The target is an ASCH domain-containing protein from Alphaproteobacteria.

Target sequence: MLTIDMLRTAPALSIRQPWAELLISGRKDIEVRAWTDRYRGPLWIHTGTKIDDLASSRFGQGTLFTGGLIGIAELYDIRLLTRHLFHAWHSRHLDFSPFPFDKELYGWIFSKMVRLEQPCSAKGALGLYKPDLSNVPPNALEELLREWR

Starting minibinder sequence: MSEREAIDRSFAKGNPYDLFRVFYMYIYLPELLGERPSPERARFLREAKARFREELDKWVATASAEDRRRFAPDDEIAQRAVRQ

Modelled complex:
Amino acid sequence: MLTIDMLRTAPALSIRQPWAELLISGRKDIEVRAWTDRYRGPLWIHTGTKIDDLASSRFGQGTLFTGGLIGIAELYDIRLLTRHLFHAWHSRHLDFSPFPFDKELYGWIFSKMVRLEQPCSAKGALGLYKPDLSNVPPNALEELLREWR
Amino acid sequence: MSEREAIDRSFAKGNPYDLFRVFYMYIYLPELLGERPSPERARFLREAKARFREELDKWVATASAEDRRRFAPDDEIAQRAVRQ
Repeated sequence: MLTIDMLRTAPALSIRQPWAELLISGRKDIEVRAWTDRYRGPLWIHTGTKIDDLASSRFGQGTLFTGGLIGIAELYDIRLLTRHLFHAWHSRHLDFSPFPFDKELYGWIFSKMVRLEQPCSAKGALGLYKPDLSNVPPNALEELLREWR
Repeated sequence: MSEREAIDRSFAKGNPYDLFRVFYMYIYLPELLGERPSPERARFLREAKARFREELDKWVATASAEDRRRFAPDDEIAQRAVRQ
């Protein structure tokens, strides 16, 4: 059960647009990274200021929010992506790179996503980090919890 | 930016990474997902594929053997999409 205290303590992950929007909208539910973590649970989704223009155009994205938090997602699991899983799950992660021979890839698997009614400006950081929630009003957290249920 | 403009800019960068991103997004992904496009969308995708083929031929003409191996498609669906 998601609580206000869990939202206040949850880490964030920065994802470049349009990939953050594709995740929060449910069009993708796996994020591919070359690193892993032990954390599972609610994760703030942050997006930086730079947009991947080819991807944004390909997926028909309109105006995209940048430079802040756009919602919360439940990080269900992180799995090492074998060549087989990378290709089998391509429609879920939408990563367009060839599968590498020289590094390991991990699929960050999300089971639920809820969008902030209003995105909130915030600085990002590398890896999993403690987000600055100062621009997230308390009623936004209550709204997230209501939508989560 | 329009979808055509974004593709054109990707090709204009002149490097294999951006070249193959167009391949994966416009040729591989529709094949992978089994997309059934409208006639207008199908024509756009065919045009993008023809443009990719032209740019691929330019790149192959000067690409090292190592780079050709590095960027060669590595799964059956991608290999089939490149050959078509």

All structures are predicted, and the binding outcomes are computed from them rather than measured.

The first design applies R21D/M25D/L29V to the starting binder, the initial reference. Binder Arg21 forms a salt bridge with target Asp52, Met25 rests against target Trp19, Leu54, Ala55, Arg58 and Phe96, and Leu29 meets target Phe59 and Phe96. The predicted call is far worse. No reliable binding mode emerges, plausibly because one carboxylate now faces an acidic residue and another a largely hydrophobic site.

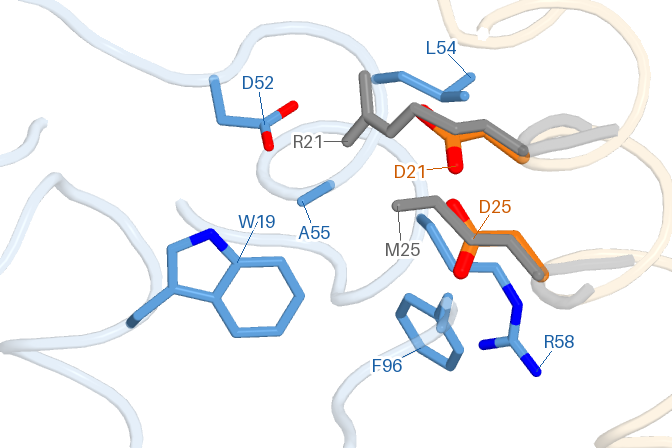
M25D/R21D overlaid on the reference pose, with old side chains gray, new ones orange, and target residues, including Trp19, Asp52 and Arg58, blue. Each close-up shows one of several predicted models, with close polar atoms joined by dashes; some don't hold up in repeat predictions, and the text doesn't count them.

A6S adds a hydroxyl to binder Ala6, which touches target Leu54 from helix 1. The predicted effect on binding is favorable, and this design becomes the reference. Ser6 keeps that contact and adds a hydrogen bond to target Ser57, a likely source of the gain, although contacts also shift elsewhere.

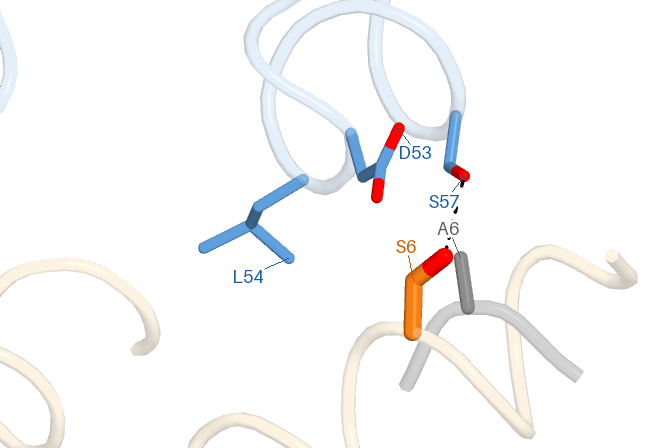
A6S beside target Asp53, Leu54 and Ser57.

S10N enlarges binder Ser10, which grazes target Leu54 one helical turn later. It leaves a weaker predicted binder. Asn10 sits more fully against Leu54, so the local contact does not explain the decline; the loss of packing on target Arg83 and Ser91 may contribute.

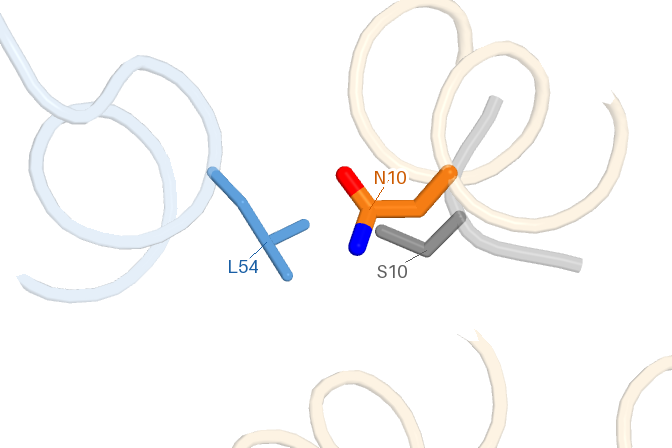
S10N beside target Leu54.

E35W/P73W/D74F places aromatics at binder Glu35, a loop residue paired with target Arg58, and at Pro73 and Asp74, which touch target Arg83 and Pro98 from helix 4. Predicted affinity is greatly diminished versus the reference. The complex cannot be modelled confidently, perhaps owing to the added bulk and the missing salt bridge.

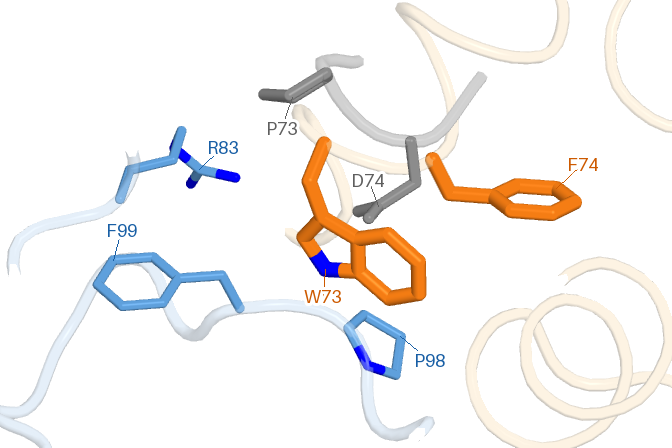
P73W/D74F overlaid on the reference pose near target Arg83, Pro98 and Phe99.

S6A/L32N/Q79R reverts binder Ser6, hydrogen-bonded to target Ser57, and replaces Leu32, which meets target His90 and Ser91, and Gln79, which has no stable partner. The computed call is better, and all three substitutions enter the reference. Ala6 loses the hydrogen bond, and neither Asn32 nor Arg79 makes a lasting contact. The benefit may be indirect, since binder Met1 and Tyr28 gain hydrogen bonds to target Ser57 and His87, respectively.

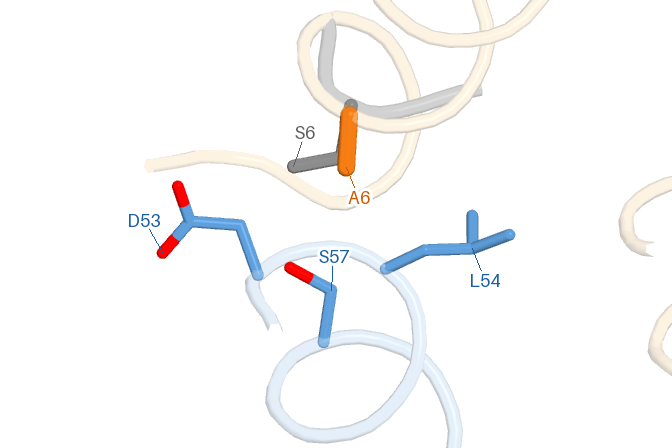
S6A beside target Asp53, Leu54 and Ser57.

E35D/F71Y/D74P shortens binder Glu35, the partner of target Arg58, and alters binder Phe71 and Asp74, both against target Pro98. The modelled effect on binding is strongly unfavorable. Tyr71 retains its contact, but Asp35 hardly reaches Arg58 and Pro74 disengages. Aspartate is probably too short for the salt bridge, and proline may also distort helix 4.

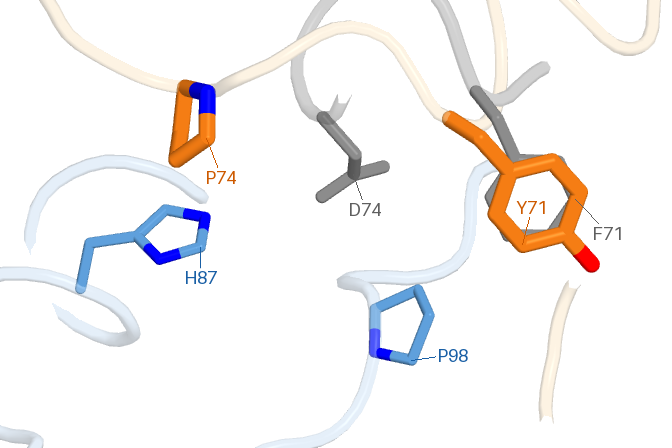
D74P/F71Y near target His87 and Pro98, with the old binder overlaid on the new pose.

M25R puts a charge in helix 2 at binder Met25, which nestles among target Trp19, Leu54, Ala55 and Arg58. The resulting binder is predicted to be weaker. Arg25 hydrogen-bonds to the target Leu54 backbone and reaches Phe96, but loses Trp19 and Ala55. Poorer hydrophobic packing and repulsion from target Arg58 are the likely costs.

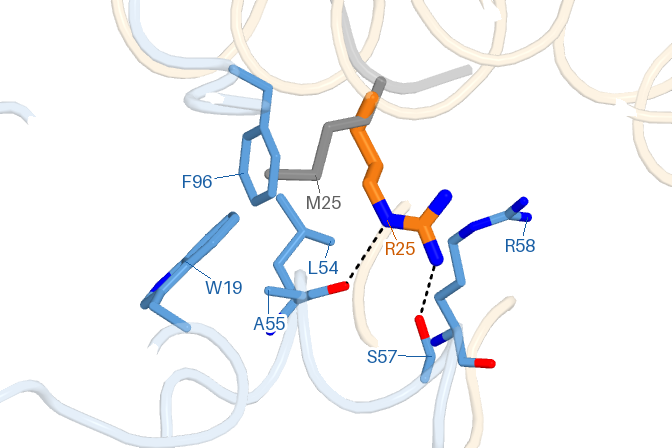
M25R among target Trp19, Leu54, Ala55, Arg58 and Phe96.

R9Y/S10N/F71Y changes binder Arg9, which has no persistent contact, Ser10, at the edge of target Leu54, and Phe71, on target Pro98. Expected affinity falls below that of the reference. Tyr9 stays unengaged, Asn10 meets Leu54, and Tyr71 adds target Phe101, while binder Arg70 loses its salt bridge to target Asp102. S10N, unfavorable alone, is a plausible contributor.

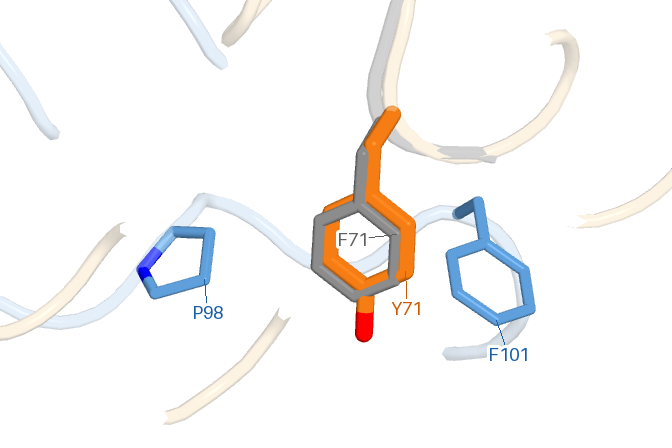
F71Y beside target Pro98 and Phe101.

Y17W/V22I/R70A replaces binder Tyr17, hydrogen-bonded to target Ser97, Val22, which brushes target Leu54, and Arg70, which lies on target Phe101 and pairs with Asp102. The predicted call is worse. Trp17 and Ala70 preserve the packing and Ile22 settles against Leu54, but the hydrogen bond and salt bridge disappear. The extra nonpolar contact apparently fails to compensate.

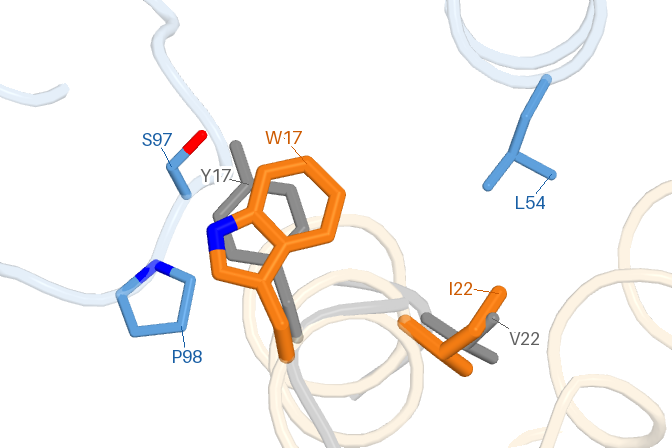
Y17W/V22I near target Leu54, Ser97 and Pro98.

E3N removes the charge of binder Glu3, which leans on target Ser57. The computed effect on binding is essentially null, and the reference is kept. Asn3 hydrogen-bonds to the Ser57 backbone, suggesting an even exchange of contacts.

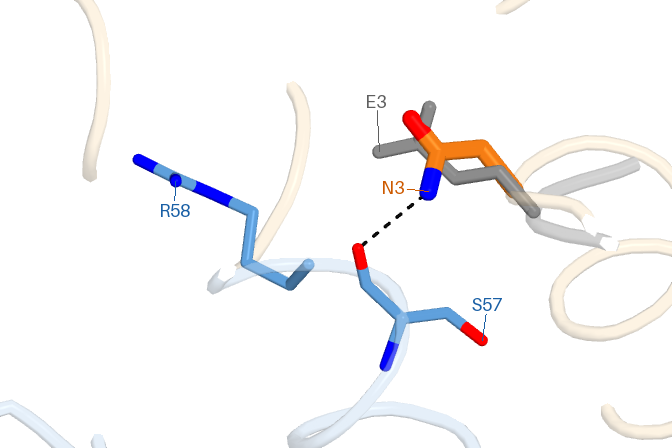
E3N beside target Ser57 and Arg58.

Y24E/M25L/F71W alters binder Tyr24, which spans target Phe96, Ser97 and Pro98, Met25, which reaches target Trp19, and Phe71, on target Pro98. It leaves a much weaker predicted binder. Glu24 loses Pro98, Leu25 loses Trp19, Trp71 finds no stable partner, and binder Tyr17 also comes away. Uncovering target Pro98 probably matters, though the three effects cannot be separated.

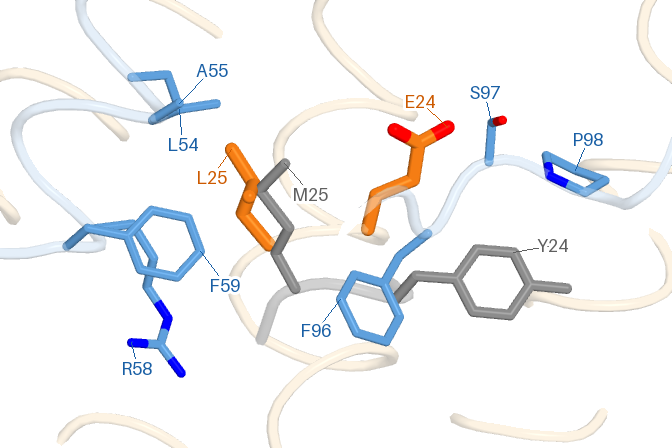
M25L/Y24E near target Leu54, Arg58, Phe96 and Pro98.

V22M lengthens binder Val22, only marginally in contact with target Leu54. Modelled affinity is diminished versus the reference. Met22 engages no further, while binder Arg21 loses Leu54 and binder Met1 loses target Asp53 and Ser57. The longer side chain may disturb its neighbors without adding packing of its own.

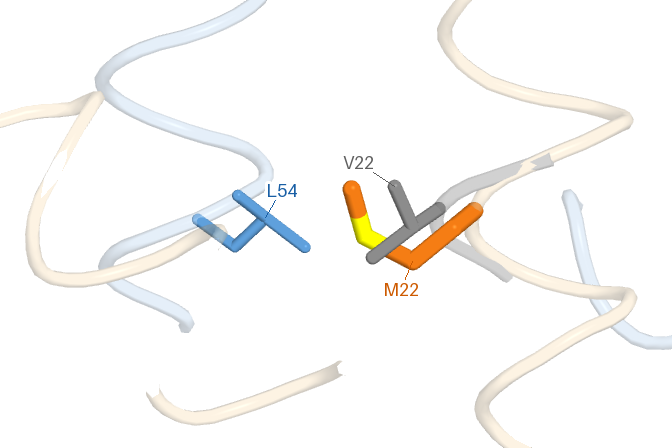
V22M beside target Leu54.

V22A/M25Q/L33R changes the well-packed binder Met25 along with Val22 and Leu33, which skim target Leu54 and Ser91. The computed call is far worse. Ala22 loses contact, Gln25 touches only target Phe96, and Arg33 lies near the like-charged target Arg58. Vacating the methionine site and adding repulsion probably both contribute.

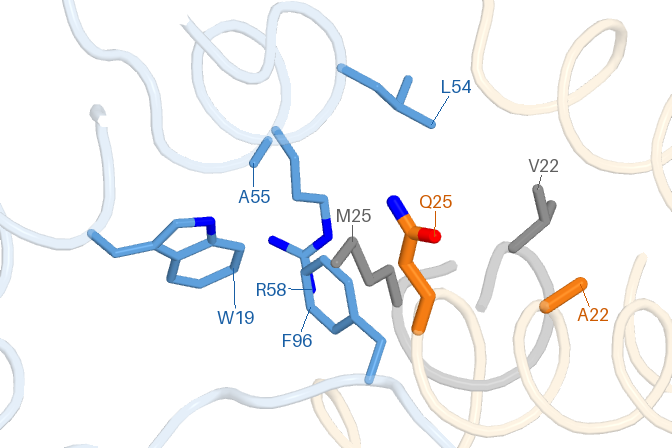
M25Q/V22A near target Trp19, Leu54, Arg58 and Phe96.

R9E/L29V/D74Q replaces the unengaged binder Arg9, together with Leu29, against target Arg58 and Phe96, and Asp74, against target Pro98. The predicted effect on binding is unfavorable. Glu9 approaches target Asp53, Val29 trades Arg58 for target His90, and Gln74 keeps its contact, while binder Tyr17 detaches. Repulsion between the two acids or valine's low helix propensity could be responsible.

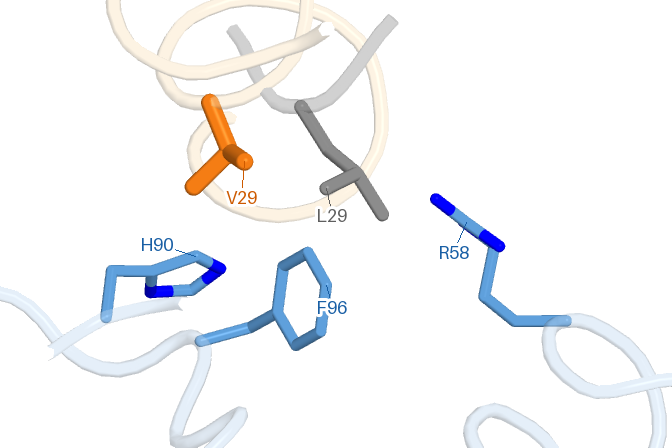
L29V near target Arg58, His90 and Phe96.

R21P substitutes binder Arg21, which pairs with target Asp52 and touches Leu54 and Ser97. The binder is expected to be far weaker, and no dependable pose is found. Proline cannot form the salt bridge and lacks a backbone amide hydrogen, so it may also disrupt helix 2.

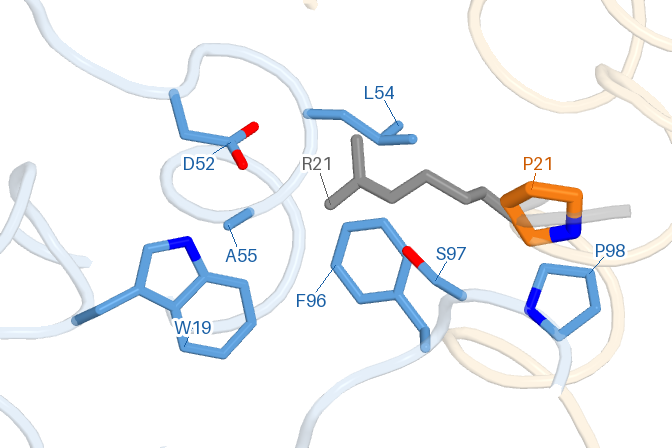
R21P overlaid on the reference pose near target Asp52, Leu54 and Ser97.

V22L/Y24M/M25I places aliphatic side chains at binder Val22, near target Leu54, Tyr24, across target Phe96 to Pro98, and Met25, against target Trp19 and Arg58. Predicted affinity drops sharply from the reference. The binder's placement becomes uncertain, so new contacts cannot be assigned, but hydrophobicity without the matching shape seems insufficient here.

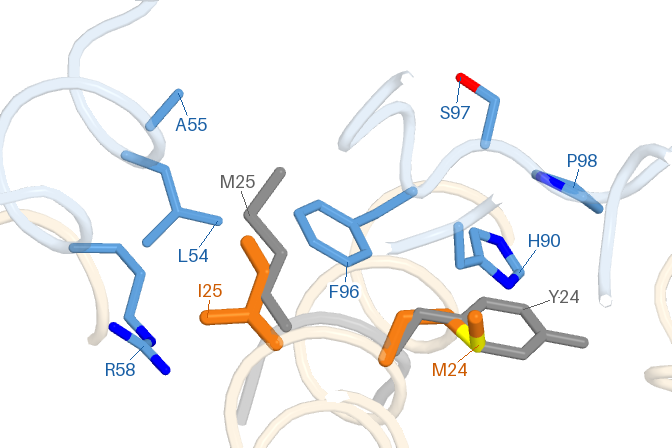
M25I/Y24M overlaid on the reference pose near target Leu54, Arg58, Phe96 and Pro98.

Y17K/L29A/A42E changes binder Tyr17, which hydrogen-bonds to target Ser97 and covers Pro98, Leu29, against target Arg58 and Phe96, and Ala42, without a stable contact in helix 3. The predicted call is better, and this design becomes the reference. Lys17 keeps Pro98, Ala29 keeps Phe96, and Glu42 remains unengaged. Binder Leu33 now also reaches target Phe96, possibly because the small, helix-favoring alanine allows a closer approach. Several polar contacts are lost, however, so the contacts explain the gain only partly, and no single substitution can be credited.

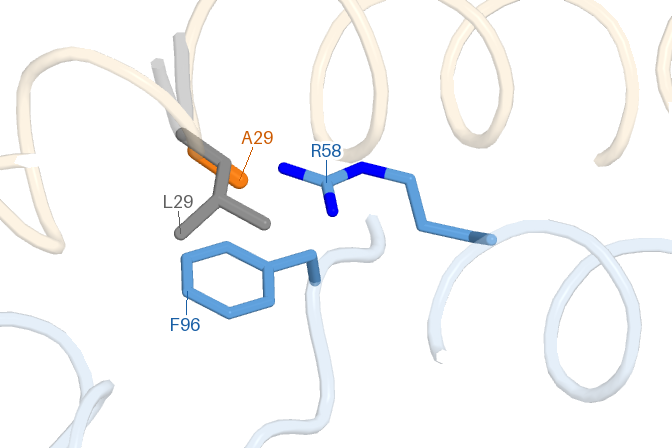
L29A beside target Arg58 and Phe96.

The best design overall carries Y17K/L29A/L32N/A42E/Q79R. Its interface is modelled with confidence, and it is predicted to bind far better than the starting minibinder.

Final sequence: MSEREAIDRSFAKGNPKDLFRVFYMYIYAPENLGERPSPERERFLREAKARFREELDKWVATASAEDRRRFAPDDEIARRAVRQ

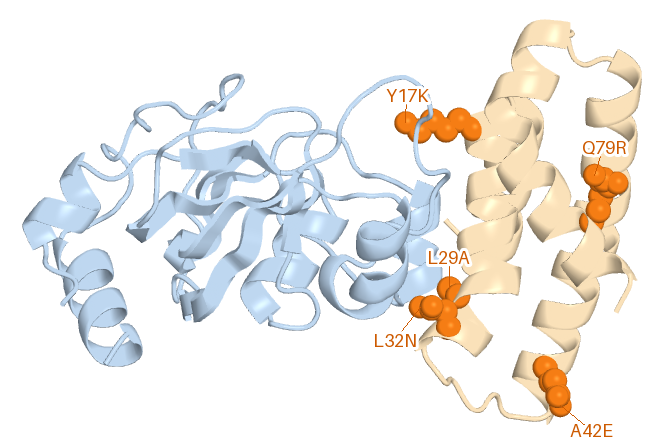
The final complex, with the target pale blue, the binder pale orange, and side chains that differ from the start as orange spheres.

The predictions favor a binder whose helix 2 bridges two target patches, Asp52 to Arg58 and Phe96 to Pro98. On the first, they favor a flexible, nonpolar methionine at binder position 25 reaching target Trp19, an arginine at 21 for target Asp52, and a loop glutamate at 35 long enough to pair with target Arg58. On the second, they favor aromatic packing by binder Phe20, Tyr24, Tyr28 and Phe71, although none of these is varied alone. Binder Lys17, Ala29 and Asn32 suit the surrounding positions, at least in the combinations tested, while position 3 accepts glutamate or asparagine and position 6 a small alanine or serine.

The predictions disfavor replacing binder Met25, putting proline at position 21, enlarging positions 10 and 22 beside target Leu54, and adding like charges near target Asp52, Asp53 or Arg58. Throughout, an added contact is a poor guide to predicted affinity unless it is weighed against what shifts elsewhere in the interface.